The target was a DUF3006 domain-containing protein from Eubacteriales: MTYIIDRFEGSFAVCEQENGSFITIPRFHLPKEAKEGDCIQYIDNTYTINEDETNARSIRIQEKLNSLWED

The starting binder was an antibody Fv: VH: QVQLVQSGAEVKKPGASVKVSCKASGYILSIQLTHWVRQAPGQGLEWMGRILADEDKKKYAPRLQDRVTMTRDTSTSTVYMELSSLRSEDTAVYYCARVTHLHLTIAYWGQGTTVTVSS VL: DVVMTQSPLSLPVTLGQPASISCKSSQSLDDSNGIQPLNWFQQRPGQSPRRLIYEVSNRASGVPDRFSGSGSGTDFTLKISRVEAEDVGVYYCMQDGPRSDTFGQGTRLEIK

Co-folded model of the target and the binder:
Amino acid sequence: MTYIIDRFEGSFAVCEQENGSFITIPRFHLPKEAKEGDCIQYIDNTYTINEDETNARSIRIQEKLNSLWED
Amino acid sequence: QVQLVQSGAEVKKPGASVKVSCKASGYILSIQLTHWVRQAPGQGLEWMGRILADEDKKKYAPRLQDRVTMTRDTSTSTVYMELSSLRSEDTAVYYCARVTHLHLTIAYWGQGTTVTVSS
Amino acid sequence: DVVMTQSPLSLPVTLGQPASISCKSSQSLDDSNGIQPLNWFQQRPGQSPRRLIYEVSNRASGVPDRFSGSGSGTDFTLKISRVEAEDVGVYYCMQDGPRSDTFGQGTRLEIK
């Protein structure tokens, strides 16, 4: 199951699921290097960063960000 | 929790300028894209423009581009919108709005700043 | 600029009944990546707008599942399966495509 970190609120990460719903995950349960924009996955009761999906999404976001200034 | 706090209400005369501030607090996203949107009394939402604070990039709505200026102070996580040559039809509530990192869609709104232009 | 047109502009609804709001864009919103930058916001009386739906159909955090979005190309719909008293307010569609952001005119939902 893949989650996307939308933001941190206190000791919790507010994460989006692919279906558009949100859940909260305690920060203690995440890798300490986790940041907003990271795609995380829950496998075998452990949250890990999905680096491939994080990078792919980062590229899509950067493309959108660059396009905002086109004439 | 991301909170956007805007400067207080203003009363201005026609021909003057107004500068509204918008300060973010709580979790600060690495992408600081802020939109400004206004709403005249009883009317709908009108997009005014956007500013990307970390790269100082701006785009203004064509209808307003001759009168609007957006600036930033990255040390205080604050953006500003200044509207010059005010007219009575500029009377509105002015909102700042910021996007999520993940989708660059508006998700957080300030409380609004009422600007009244009257003689 | 992309013009966003909502209908109806006024929507009186009986409590517990469904509601449907249409939003049409003057140009297709489909981008080269298959992403459609169509969003819905709710503004309750006296409050700032709040995000309901992003990218056509994704509900924002805290939005009840009685709200749903659908559509593609130029035709988009917001549905409320059972209207509740707290749903009173104005609903805006908004496109946040590459060049500029534009809002629909708003649809005022009232309990009749």

The site combined a helical stretch of the target, from Arg60 to Trp69, with strands bearing the acidic Asp6 and Glu16. Binder residues are marked HC (heavy chain) or LC (light chain) and numbered sequentially along each chain; unmarked residues belong to the target. All structures and outcomes were computed, not measured.

The first candidate carried HC L104D, replacing a CDR-H3 leucine that rested against Ile61, Lys64 and Leu65. The call was that predicted binding fell sharply. No reliable pose emerged, but burying a carboxylate against this largely nonpolar helix face was probably costly.

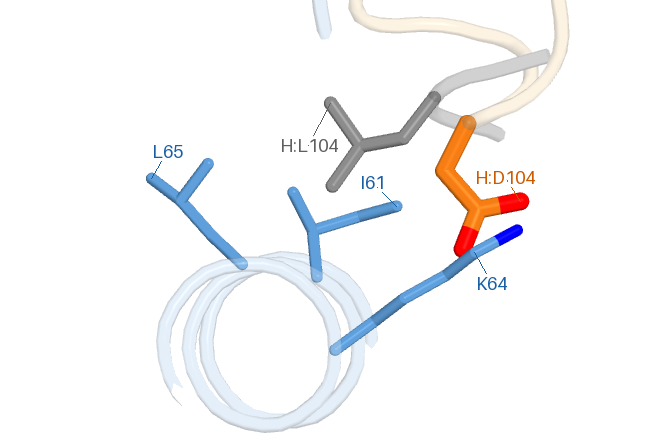
HC L104D is overlaid on the earlier pose beside Ile61, Lys64 and Leu65, with the old side chain gray, the new one orange and target residues blue. Dashes in these pictures mark polar contacts in a single prediction; some don't hold up in repeat predictions, and the text doesn't count them.

HC T100H changed a CDR-H3 threonine that only grazed Asp6. Against the running best, it likely won on predicted binding. The histidine hydrogen-bonded to Asp6, apparently spanning a gap too wide for threonine, and LC Asn33 gained contact with Arg60. The substitution was carried forward.

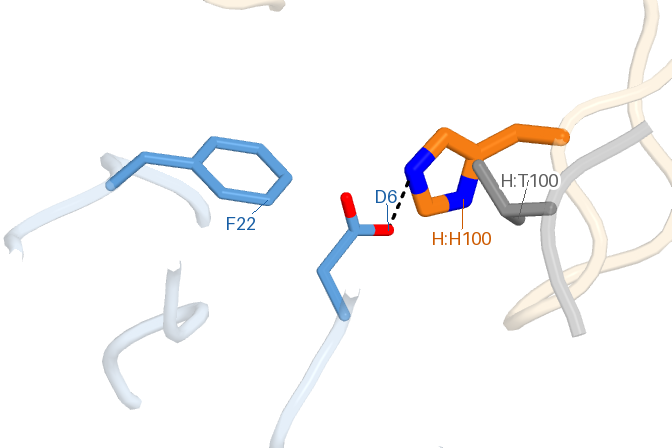
HC T100H is shown with Asp6 and Phe22.

In HC I51A/K57Y/H100R, the isoleucine had brushed Trp69, the lysine had lain against it, and the histidine had bonded to Asp6. In terms of predicted binding, the candidate was far inferior to the running best. The tyrosine still met Trp69 and the arginine formed a salt bridge with Asp6, but HC His101 lost its bond to the Asp6 backbone and HC Leu52 left Leu65. Arginine may have displaced its neighbor, although no substitution was isolated.

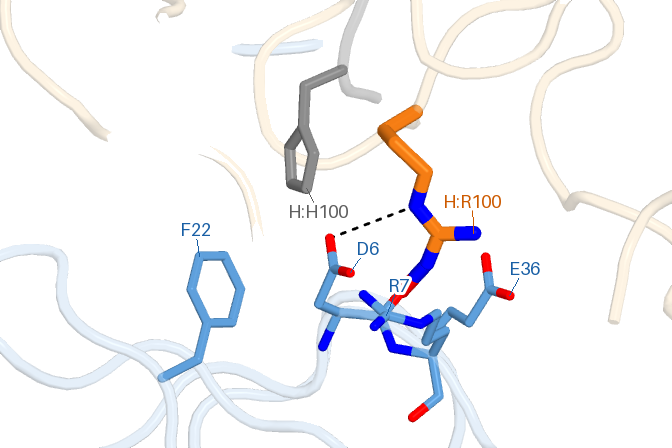
HC H100R is shown with Asp6, Arg7, Phe22 and Glu36.

LC D96M replaced a CDR-L3 aspartate that by now only skimmed Lys64 and Leu68. Under this substitution, the interface was predicted to weaken. Methionine reached Leu68 and LC Glu55 paired with Lys64, but contacts with Glu16, Arg60 and Ser67 were lost elsewhere, suggesting that the added bulk unsettled nearby loops.

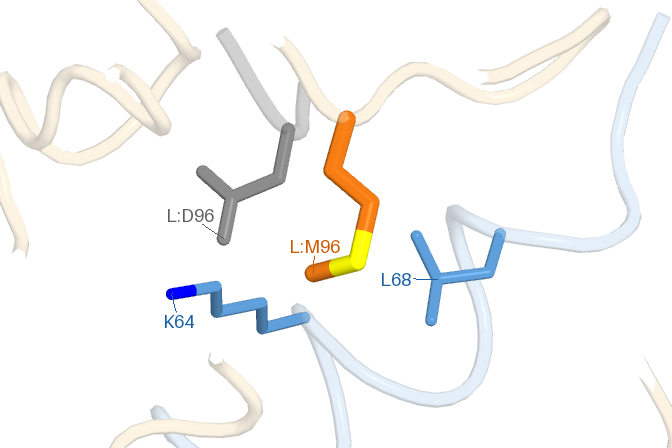
LC D96M appears beside Lys64 and Leu68.

HC L102R altered a CDR-H3 leucine that touched Ile4, Asp6 and Glu16 and bonded through its backbone to Arg57. The computed verdict was a loss. Arginine formed a salt bridge with Glu16, while HC His103 lost its hydrogen bond to that residue. The new charge seemingly competed for an occupied partner while sacrificing the leucine's packing.

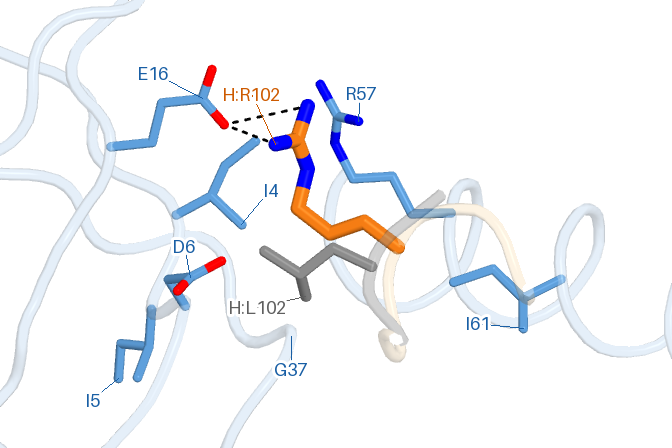
HC L102R is shown among Ile4, Asp6, Glu16, Arg57 and Ile61.

LC R59T changed a CDR-L2 arginine at the fringe of Asn19 and Gly20. Computationally, this candidate bound comparably to the running best. Threonine was equally peripheral, which probably explained the indifference, and it was not retained.

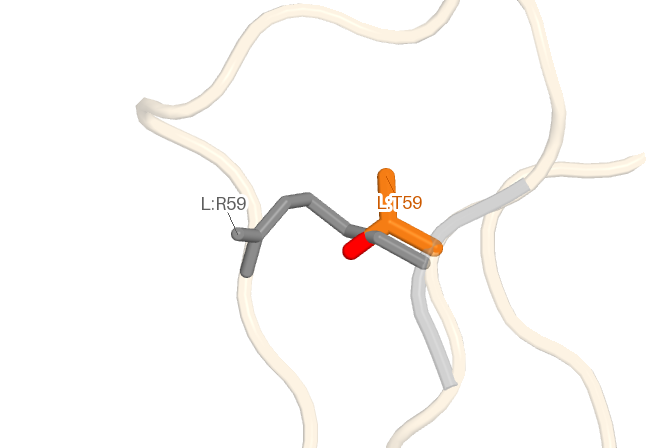
LC R59T is shown with no target residue near enough to draw.

HC K58Y replaced a CDR-H2 lysine that scarcely reached Trp69. The call on predicted binding was flat. Tyrosine engaged Trp69 no further, and new light-chain contacts with Gly20 may have offset losses at Glu16 and Phe22. The running best stood.

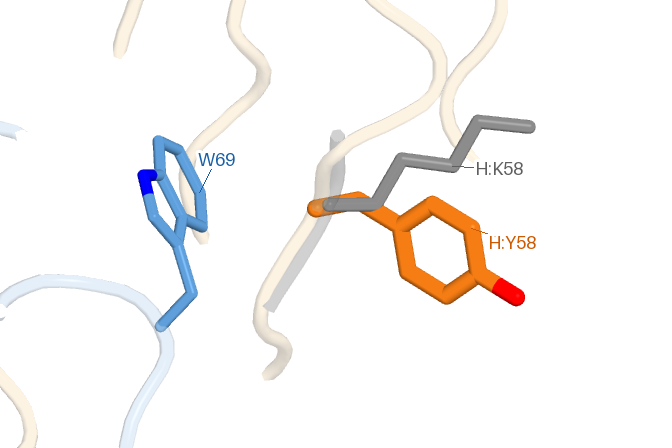
HC K58Y appears near Trp69.

HC K59I removed a CDR-H2 lysine that lay along Trp69 and hydrogen-bonded to the Glu70 backbone. Against the running best, it likely lost on modelled binding. Isoleucine preserved the tryptophan contact but not the bond, and the pose shifted, loosening CDR-H3 from Asp6 and Glu16. The lysine's amine presumably helped to position the binder.

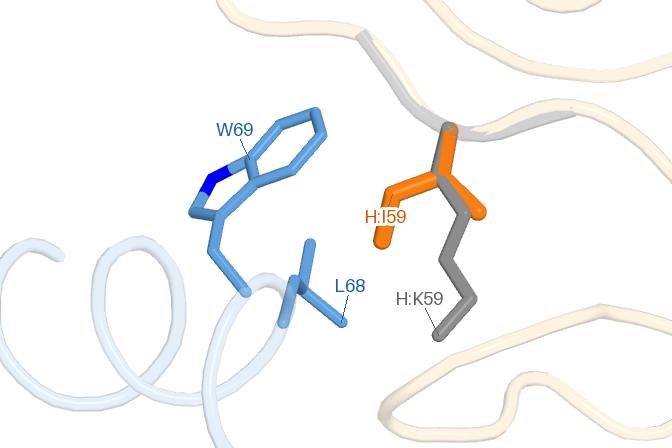
HC K59I is shown with Leu68 and Trp69, the old binder overlaid on the new pose.

HC L52Y/K59Y changed that lysine together with a CDR-H2 leucine touching Leu65 and Trp69. For binding the target, the pair was predicted to be far inferior to the running best. In a shifted pose, HC Tyr52 met Ile61 and Leu65, HC Tyr59 met Ser67, and CDR-H3 lost hydrogen bonds to Asp6. Two rings may have been too bulky to fit around Trp69.

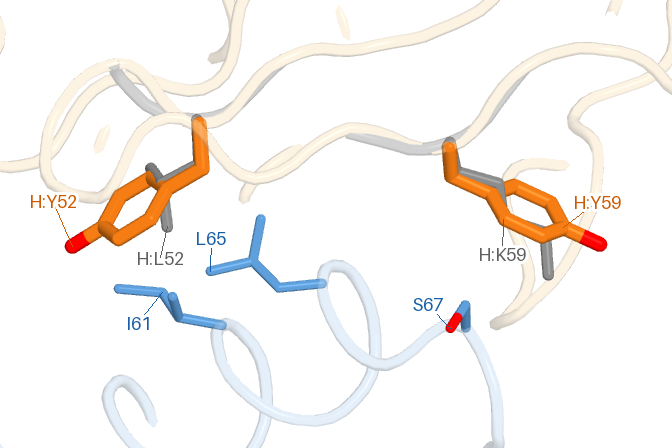
HC L52Y/K59Y is shown with Ile61, Leu65 and Ser67, the old binder overlaid on the new pose.

HC K57V shortened the other CDR-H2 lysine resting on Trp69. With this substitution, the interface was expected to become weaker. Valine still touched the indole, but contacts with Glu16 and Arg60 lapsed elsewhere. The local contacts did not explain the decline.

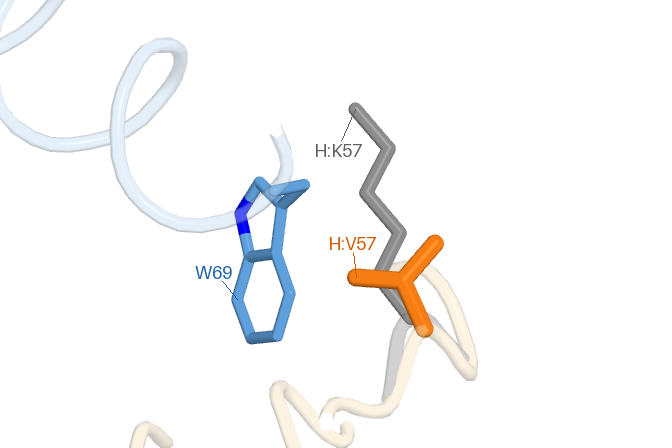
HC K57V appears beside Trp69.

HC Y27H/R50S replaced a CDR-H1 tyrosine that touched Arg7 and hydrogen-bonded to Glu36, and a CDR-H2 arginine that covered Leu68 and Trp69 while bonding to the Leu68 backbone. The predicted verdict was a large loss. Both smaller residues made only glancing contact, the pose moved, and bonds to Asp6 disappeared. Two supports had probably been removed, though their separate contributions remained unknown.

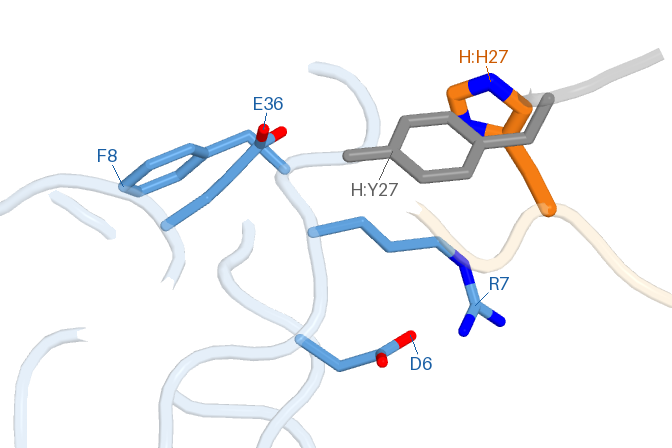
HC Y27H is shown with Asp6, Arg7, Phe8 and Glu36.

HC L33K/L102F exchanged two leucines, one in CDR-H1 against Trp69 and the other against Ile4, Asp6 and Glu16. Computationally, the candidate bound far less favorably than the running best. Its pose was too uncertain to interpret; a buried charge, an oversized ring or both could have been responsible.

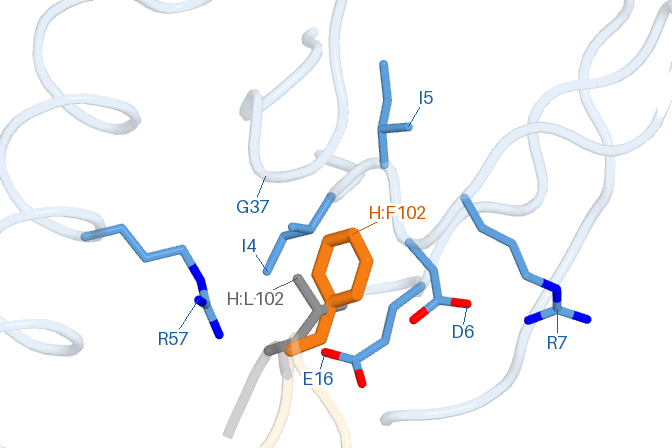
HC L102F is overlaid on the earlier pose near Ile4, Asp6, Glu16 and Arg57.

HC Y27W/L102D altered the tyrosine at Arg7 and Glu36 and the same strand-facing leucine. The call was that predicted binding went down. The binder shifted, placing tryptophan against Phe22, while the aspartate paired with Arg57 and Arg60 but also approached Glu18 and Glu53. Charge repulsion and lost hydrogen bonds to Asp6 plausibly outweighed the new salt bridges.

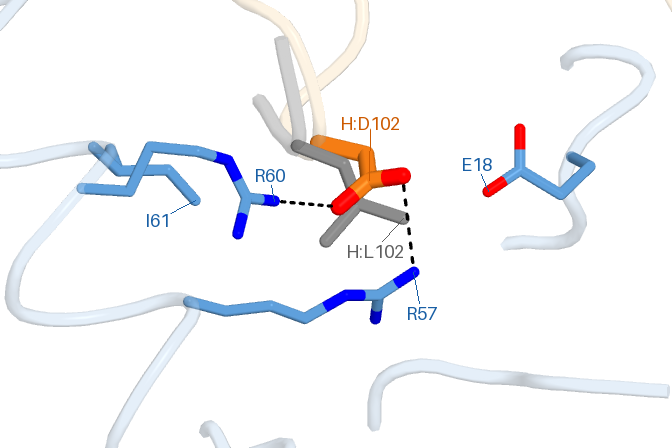
HC L102D is shown with Glu18, Arg57, Arg60 and Ile61, the old binder overlaid on the new pose.

HC I51L/LC N33D changed an isoleucine marginal to Trp69 and a CDR-L1 asparagine lying against Arg60. Against the running best, the candidate likely tied on predicted binding. Both replacements, similar in size to the originals, reproduced the old contacts, and the aspartate formed no salt bridge with Arg60. Neither was kept.

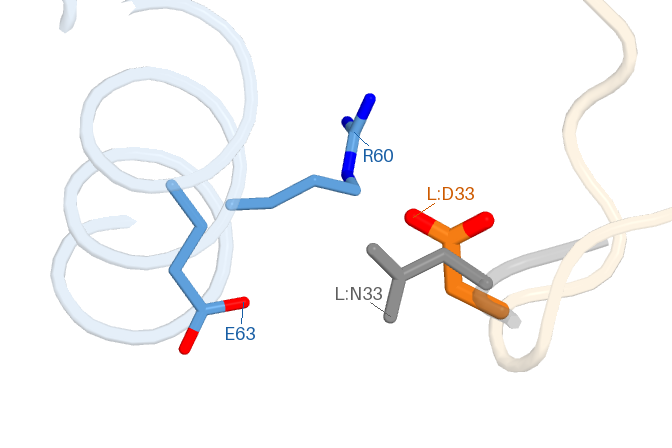
LC N33D appears beside Arg60 and Glu63.

HC L29P/HC H103K/LC I35F involved a CDR-H1 leucine without stable target contact, a CDR-H3 histidine hydrogen-bonded to Glu16, and a CDR-L1 isoleucine touching Arg60. In terms of predicted binding, the candidate was superior to the running best. The lysine formed a salt bridge with Glu16 and retained its position's backbone bond to Lys64. The phenylalanine spanned Arg60 and Lys64, the proline grazed Glu36, and HC Leu102 moved onto Gly37 and Ile61. Charge pairing and broader packing may both have helped, but credit could not be apportioned. All three substitutions were carried forward.

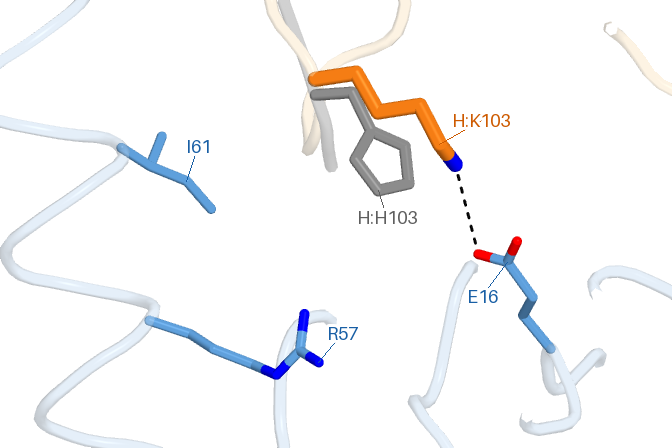
HC H103K is shown with Glu16, Arg57 and Ile61.

HC A53F/LC D96S replaced a CDR-H2 alanine with no persistent target contact and the aspartate skimming Lys64 and Leu68. Under these substitutions, the modelled interface became stronger. Neither new residue steadily touched the target, although LC Asn33 gained a backbone hydrogen bond to Arg60 and LC Pro98 left Ser67. The benefit was presumably indirect, and both were retained.

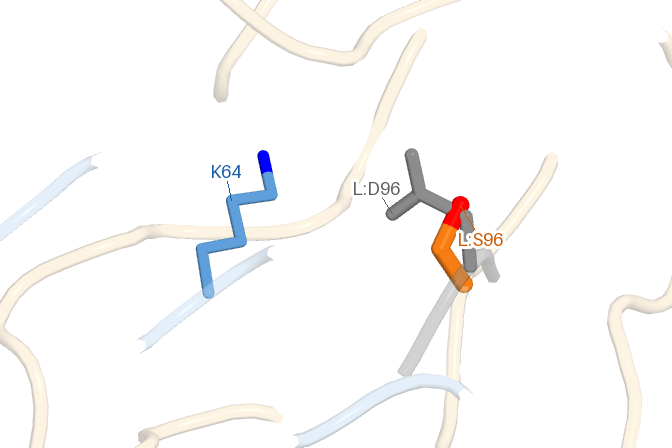
LC D96S appears near Lys64.

HC L33F enlarged the CDR-H1 leucine seated against Trp69. The computed verdict was a heavy loss. Phenylalanine touched Leu65 and Leu68 as well as Trp69, but the pose shifted, suggesting that the ring acted as a wedge in a space suited to leucine.

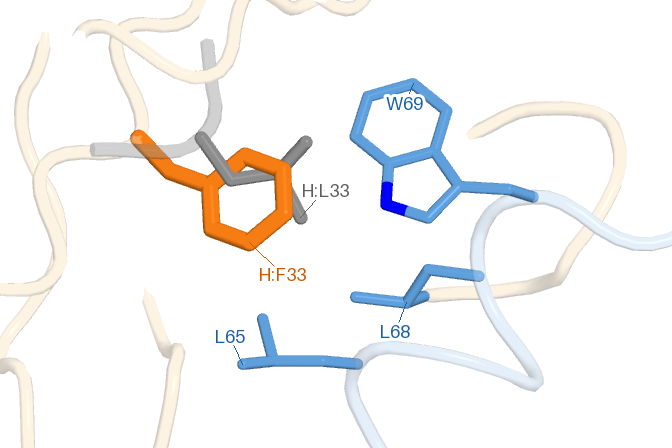
HC L33F is shown with Leu65, Leu68 and Trp69.

HC K59L/HC H101N/LC N33H changed the lysine at Trp69 and Glu70, a CDR-H3 histidine that bonded to the Asp6 backbone and touched Glu36, and the asparagine bonded to Arg60. Computationally, this candidate bound much less favorably than the running best. The leucine still met Trp69, HC Asn101 bonded to Glu36, and LC His33 touched Glu63. The hydrogen bonds these positions had made to Glu70, Asp6 and Arg60 were gone, and their combined loss probably mattered.

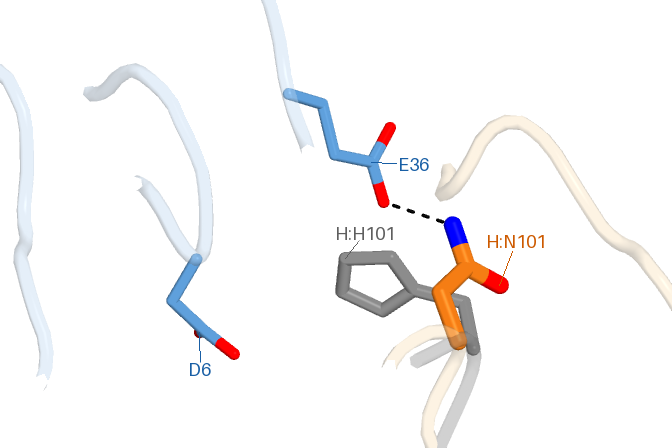
HC H101N appears with Asp6 and Glu36.

The best design overall combined HC L29P/A53F/T100H/H103K with LC I35F/D96S. It had a confidently modelled interface and was predicted to bind far better than the start.

Its sequence was: VH: QVQLVQSGAEVKKPGASVKVSCKASGYIPSIQLTHWVRQAPGQGLEWMGRILFDEDKKKYAPRLQDRVTMTRDTSTSTVYMELSSLRSEDTAVYYCARVHHLKLTIAYWGQGTTVTVSS VL: DVVMTQSPLSLPVTLGQPASISCKSSQSLDDSNGFQPLNWFQQRPGQSPRRLIYEVSNRASGVPDRFSGSGSGTDFTLKISRVEAEDVGVYYCMQSGPRSDTFGQGTRLEIK

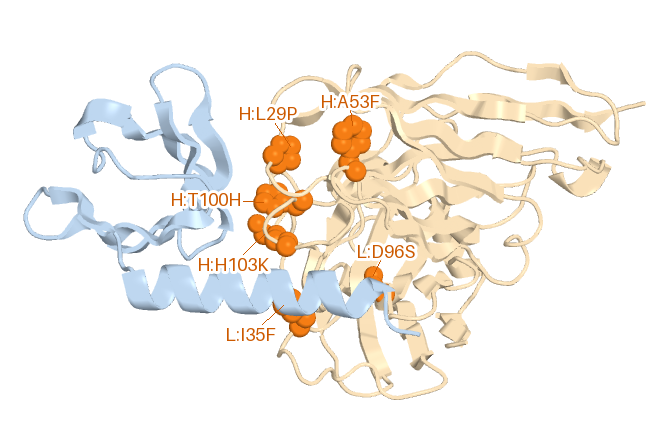
The final complex shows the target in pale blue and the binder in pale orange, with side chains that differ from the start as orange spheres.

The predictions favored a CDR-H3 that joined the acidic strands to the helix: histidines at HC 100 and 101 bonding to Asp6, lysine at HC 103 pairing with Glu16, and leucines at HC 102 and 104 around Ile61. Near Trp69, they favored leucines at HC 33 and 52 and long basic side chains at HC 50, 57 and 59, with HC Arg50 and HC Lys59 also bonding to the target backbone. HC Tyr27 at Glu36 and LC Phe35 across Arg60 and Lys64 supported this core, though several of these preferences rested only on combined substitutions.

The predictions disfavored charge in place of the interface leucines, larger rings crowding Trp69, and added bulk at LC 96. A new contact or salt bridge generally failed to pay when it shifted the pose or cost the existing bonds to Asp6 and Glu16.